Q: The target is a DUF3783 domain-containing protein from an Oscillospiraceae bacterium, possibly just one domain of it: MKSHIRTIVTPKILFYGIEPGSPKGQALAELCRAQNILWEEVPSHRLGDPLGLLAGLSGFSPSAAPWEKETPAREAMVFCGLEEKTVRQLLSKMTQQSLQVELKAVMTAHNQKWPFGALLGELEKEHLALHQK

The starting nanobody, numbered sequentially along its chain: QVQLVESGGGLVQAGGSLRLSCAASGSINGINIMGWYRQAPGKERELVAAIYDDGSTNYADSVKGRFTISRDNAKNTVYLQMNSLKPEDTAVYYCNFKLLYLRGGRWRDEEYWGKGTPVTVSS

Structure prediction before any mutation:
């Protein structure tokens, strides 16, 4: 008998480390607007919040404690609920405009439970391993 | 891993034409950008032309109207048609592939270069 009610993810991009008022932030915002993609900057005080909360999924709560680990310094984008083709189109446009963001991740069933800062830490660690030889 | 094989270079008189080809072999996932760069002696490597996933193109000002980039996605091959060649076009031409792909919940980018094909345009 039973149907399953699924949480509907509103597609959006979470940016980190890119000032919204900067030339780069404005250019990225314009690309998102041109493709009807919602976006927001994640402030440092929300690094402890679960990625799922920041993406607008139900069933997540704000962190009870502030982020106490090292503050991530590298720019990042996290794609939440976007189709792969849409992401490819956006990344292609970014390349055409010489806009580079080194850390780029997709929200998954596994990582949506992670504190945002922990996700960024794992991306940084892997980035260094791939680019430090 | 990806290997690039370039062909079509050589010696040509000014006003002539050449067509460069570059085919990718190996494990290919998510090729996003294909392009040609060139490097003349004593100069920095410069972009000549690029073609993107959506079919859009970018050309250096010095080659607009004379060079045409195209791609065959089924063959992972990029072409550069060079018409009305000038002595200033003399350089080693390198193909460049940029792969943007999703792995383990992360978008990654990798870049590959061909070994280069010399083009000499005599006056």

All structures here, and all judgments of whether binding rises, falls or holds, are computed rather than measured.

If you try arginine 108 to tyrosine in the binder's CDR3, what do you anticipate for binding?

A: A predicted improvement, making this mutant the current lead. Arg108 forms a salt bridge with the target's Glu126. Tyrosine gives that up but hydrogen-bonds to the same glutamate and lies against both it and Leu130. A ring that covers this helix surface while keeping a polar contact seems to suit it better than charge alone.

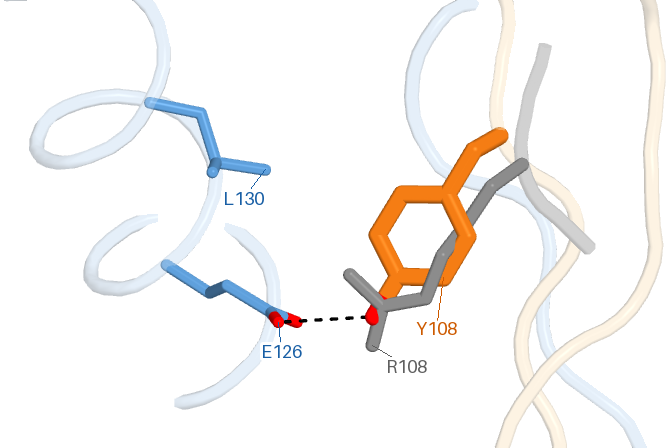
Arginine 108 to tyrosine beside Glu126 and Leu130, with the old side chain gray, the new one orange and target residues blue. Here and below, any dashes link polar atoms that lie close in one sampled model; the text follows the consensus of the predictions, so the two can differ.

Q: What is your verdict on combining asparagine 29 to serine in CDR1 with aspartate 53 to glutamate and serine 56 to asparagine in CDR2?

A: Favourable: predicted binding goes up, and all three are carried forward. Asp53 only grazes the target's Ser92, whereas the longer glutamate hydrogen-bonds to it and reaches Arg88 for a salt bridge. Position 56 bonds to the target's Gln96 either way, and position 29 has no lasting contact. The binder's Gly30 and Asn32 gain hydrogen bonds to Arg88 and Ser92, while its Ile31 loses some packing. Glu53 is a plausible contributor, but no substitution is isolated.

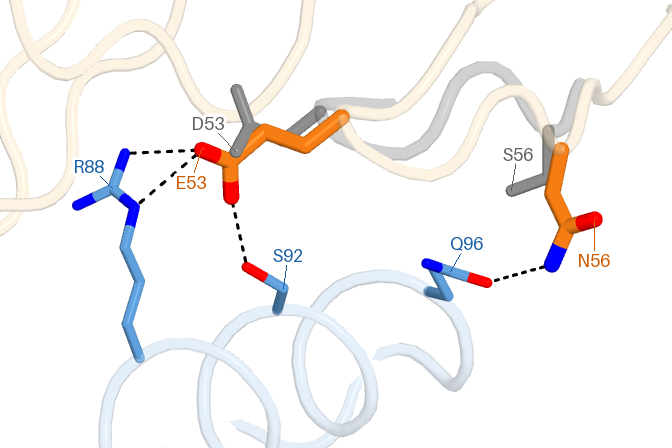
Aspartate 53 to glutamate and serine 56 to asparagine, with the target's Arg88, Ser92 and Gln96.

Q: Describe the change in predicted affinity from isoleucine 31 to aspartate in CDR1.

A: It falls sharply. Ile31 only brushes the target's Arg88, and aspartate settles against that arginine without forming a salt bridge. Meanwhile the binder's neighbouring Gly30 and Asn32 lose their hydrogen bonds to Arg88 and Ser92. Isoleucine may help hold the loop in shape for those bonds.

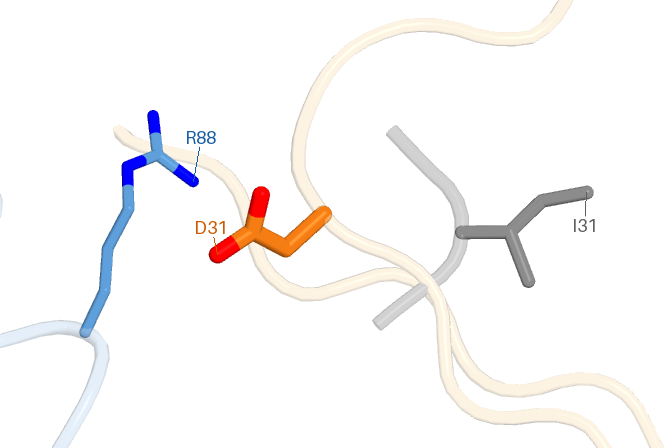
Isoleucine 31 to aspartate near the target's Arg88, with the old binder laid onto the new pose.

Q: What would you expect from aspartate 109 to glutamate in CDR3?

A: A predicted decline. Asp109 makes a salt bridge with the target's Lys104, but glutamate misses it and merely skims Thr95. Hydrogen bonds from the binder's Gly30 and Glu53 also disappear. The charge is unchanged, so the extra methylene probably puts the carboxylate out of place.

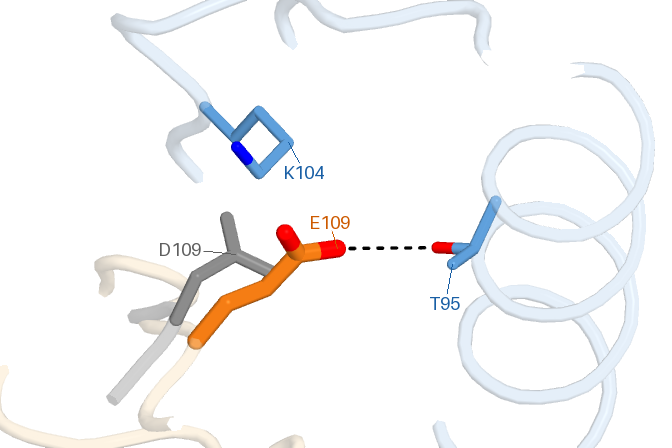
Aspartate 109 to glutamate, with the target's Thr95 and Lys104.

Q: How do you judge glycine 105 to tyrosine, also in CDR3?

A: Neutral: predicted binding is flat, and the current lead keeps glycine. Both residues make a backbone-to-backbone hydrogen bond with Val106, on a target strand. The ring adds contact with the target's Trp114 and Leu119 to no evident benefit, suggesting that the backbone is what counts here.

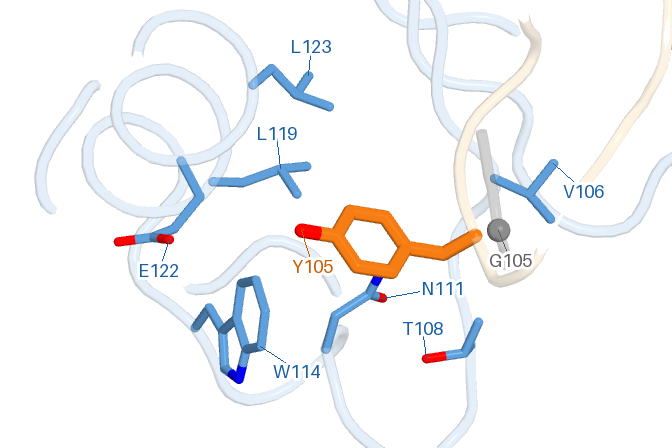
Glycine 105 to tyrosine, with target residues including Val106, Trp114 and Leu119.

Q: What happens to predicted affinity with glutamate 53 to tryptophan, arginine 106 to valine and tryptophan 107 to leucine together?

A: It drops steeply, and the mutant cannot be placed reliably on the target, so its new contacts are unknown. In the current lead, Glu53 pairs with the target's Arg88 and Arg106 with its Glu126. Trp107 nestles among the target's Phe79, Glu84, Val87, Arg88, Leu91 and Lys104, and bonds to Lys104 backbone to backbone. Removing both charges and shrinking that large ring could each be costly, but their effects cannot be separated.

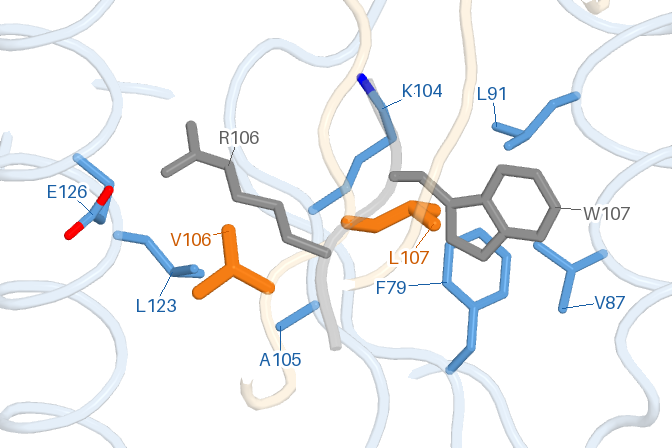
Tryptophan 107 to leucine and arginine 106 to valine, with target residues including Phe79, Val87, Leu91, Lys104 and Glu126.

Q: If you try tyrosine 52 to leucine in CDR2, what do you anticipate?

A: A large predicted decline, with no dependable binding arrangement to inspect. Tyr52 rests against the target's Gln96. A flat ring may fit against that polar side chain better than branched leucine does, though this contact hardly explains so large a loss.

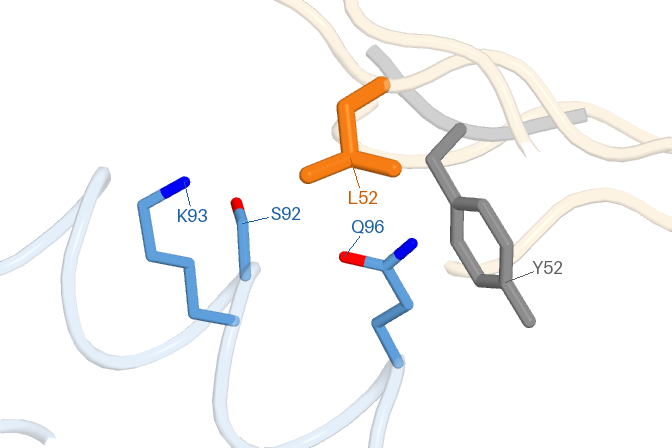
Tyrosine 52 to leucine, with the target's Ser92, Lys93 and Gln96.

Q: What verdict would you give tyrosine 108 to glycine?

A: Strongly unfavourable for predicted binding. Glycine loses tyrosine's hydrogen bond and packing with the target's Glu126 and offers nothing in their place. The binder's Gly30, Glu53 and Arg106 lose hydrogen bonds too. The position seems to need a side chain that reaches Glu126, as arginine and tyrosine do, and glycine may also loosen the loop.

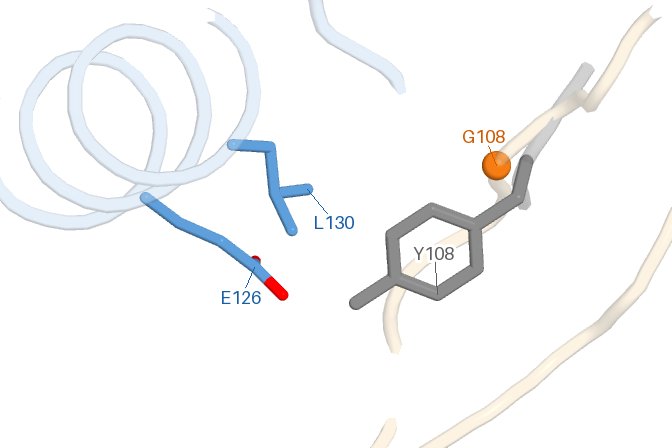
Tyrosine 108 to glycine, with the target's Glu126 and Leu130.

Q: How does predicted affinity respond to arginine 106 to histidine in CDR3?

A: It falls. Arg106 lies along the target's Leu123 and Glu126, hydrogen-bonding to the backbone of the first and forming a salt bridge with the second. Histidine touches the target's Ala105 and Leu123 and hydrogen-bonds to Glu126, but loses the backbone bond and the salt bridge, probably because it is shorter and mostly uncharged. The binder's Glu53 and Asp54 also lose polar contacts.

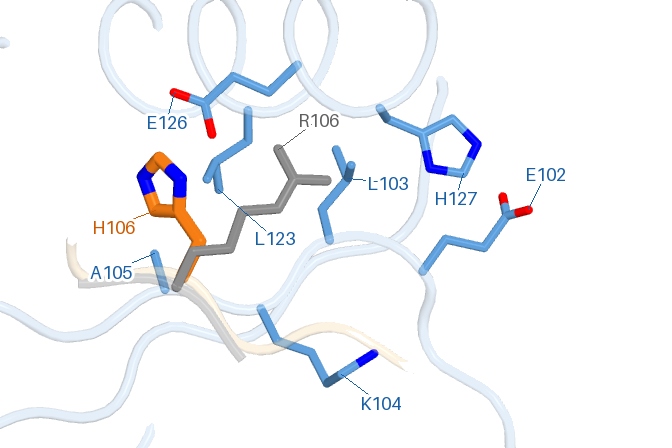
Arginine 106 to histidine, with target residues including Ala105, Leu123 and Glu126.

Q: What outcome do you expect from isoleucine 33 to serine in CDR1?

A: A predicted improvement, and serine joins the current lead. Ile33 presses against the target's Thr95, while serine scarcely reaches it. The binder's Asn32 now hydrogen-bonds to Thr95, and its Glu53 trades a hydrogen bond to the target's Ser92 for packing. The smaller side chain may leave room for Asn32 to meet this polar patch.

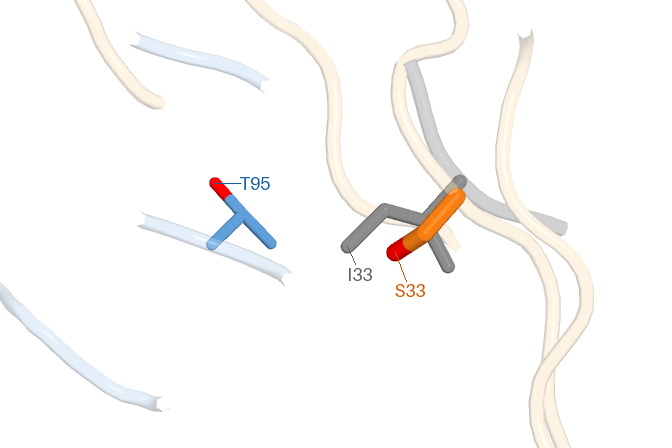
Isoleucine 33 to serine beside the target's Thr95.

Q: What is your verdict on arginine 106 to aspartate?

A: Very unfavourable: predicted binding goes far down. Arginine's hold on the target's Leu123 and Glu126 is gone, and aspartate sits against Ala105 with its negative charge close to Glu126. The binder's Trp107 also loses its backbone bond to Lys104. Repulsion in place of attraction would explain a heavier cost than histidine's.

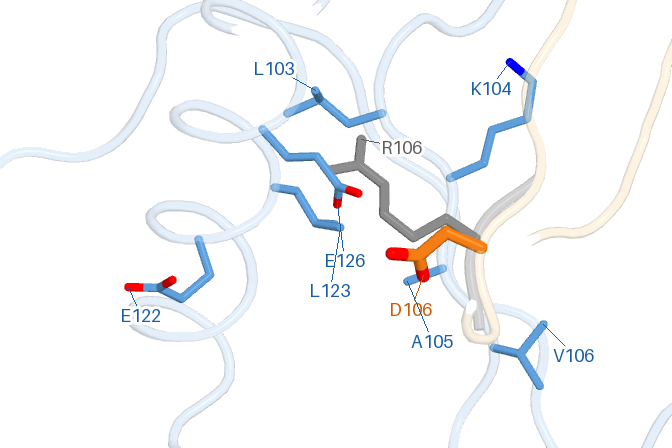
Arginine 106 to aspartate, with target residues including Ala105, Leu123 and Glu126.

Q: Describe the effect of glycine 105 to alanine on predicted affinity.

A: It holds steady, and the substitution is not kept. The backbone bond to the target's Val106 survives and the methyl group adds no contact, so glycine's special flexibility appears unnecessary.

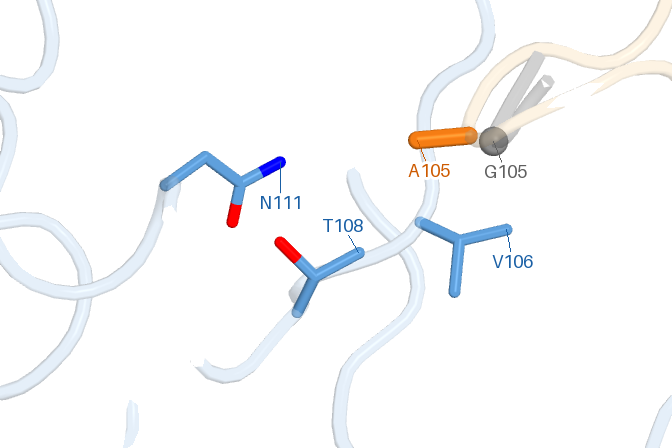
Glycine 105 to alanine, with the target's Val106, Thr108 and Asn111.

Q: If you try tyrosine 52 to histidine, what do you anticipate?

A: Essentially no predicted change, so tyrosine stays. Histidine lies against the target's Gln96 just as tyrosine does. Set beside the leucine mutant, this suggests that a flat ring with some polarity matters more than tyrosine itself.

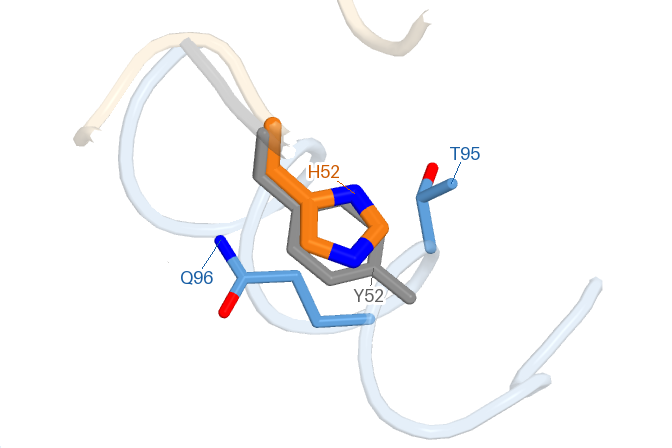
Tyrosine 52 to histidine, with the target's Thr95 and Gln96.

Q: How do you judge glycine 105 to glutamate?

A: Neutral for predicted binding, and the current lead is unchanged. Glutamate keeps the backbone bond to the target's Val106 and adds hydrogen bonds and packing with Thr108 and Asn111. These may simply replace bonds to water. As with tyrosine and alanine, the side chain makes little difference.

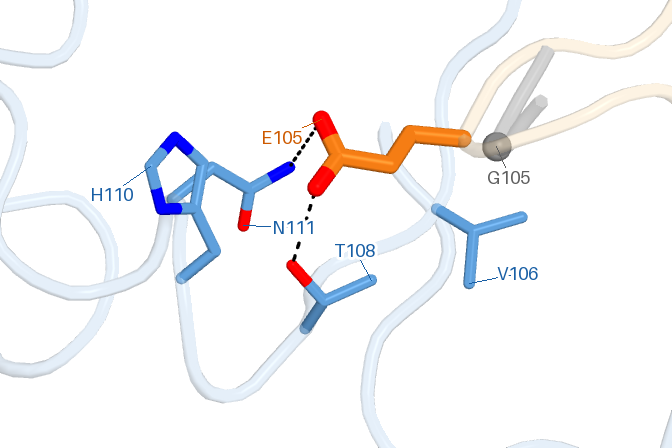
Glycine 105 to glutamate, with the target's Val106, Thr108, His110 and Asn111.

Q: What does predicted affinity do with serine 33 to glutamine, glutamate 53 to asparagine and aspartate 54 to tryptophan together?

A: It falls a long way. Gln33, like serine, hardly meets the target's Thr95. Asn53 loses glutamate's contacts, including the salt bridge to Arg88. Trp54 leans on the target's Gln89 and Ser92 but gives up aspartate's salt bridge to Lys93 and hydrogen bond to Gln96. The binder's Gly30, Asn56 and Leu100 lose contacts as well. Stripping both acids from beside a positively charged helix is a likely cause, though no single substitution can be blamed.

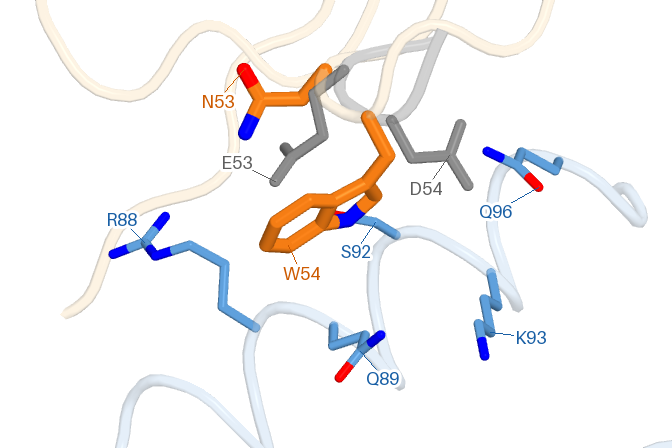
Aspartate 54 to tryptophan and glutamate 53 to asparagine, with the target's Arg88, Gln89, Ser92, Lys93 and Gln96.

Q: Which design is best overall?

A: The one carrying arginine 108 to tyrosine, asparagine 29 to serine, aspartate 53 to glutamate, serine 56 to asparagine and isoleucine 33 to serine. It is predicted to bind far better than the starting nanobody, with a confidently modelled interface.

Its sequence is: QVQLVESGGGLVQAGGSLRLSCAASGSISGINSMGWYRQAPGKERELVAAIYEDGNTNYADSVKGRFTISRDNAKNTVYLQMNSLKPEDTAVYYCNFKLLYLRGGRWYDEEYWGKGTPVTVSS

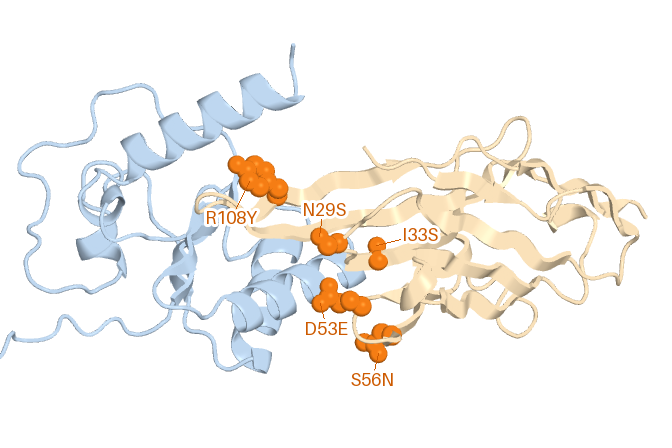
The final complex, with the target pale blue, the binder pale orange and side chains that differ from the start as orange spheres.

Q: What does this target want from a binder?

A: In CDR3, the predictions favor a long, positive side chain at 106 and tyrosine at 108, both meeting the target's Glu126, and a short acid at 109 for its Lys104. Trp107 fills a largely hydrophobic site around the target's Phe79, Val87 and Leu91, though it is never changed alone. Position 105 contributes through its backbone and accepts varied side chains.

Along the target helix from Arg88 to Gln96, they favor a binder with acids at 53 and 54 facing Arg88 and Lys93, a ring at 52 against Gln96, and a small serine at 33 beside the hydrogen-bonding Asn32.

They argue against aspartate at 31 or 106, histidine at 106, leucine at 52, glycine at 108 and a longer acid at 109. Added contacts alone do not reliably raise predicted affinity, especially when existing salt bridges and backbone bonds are lost.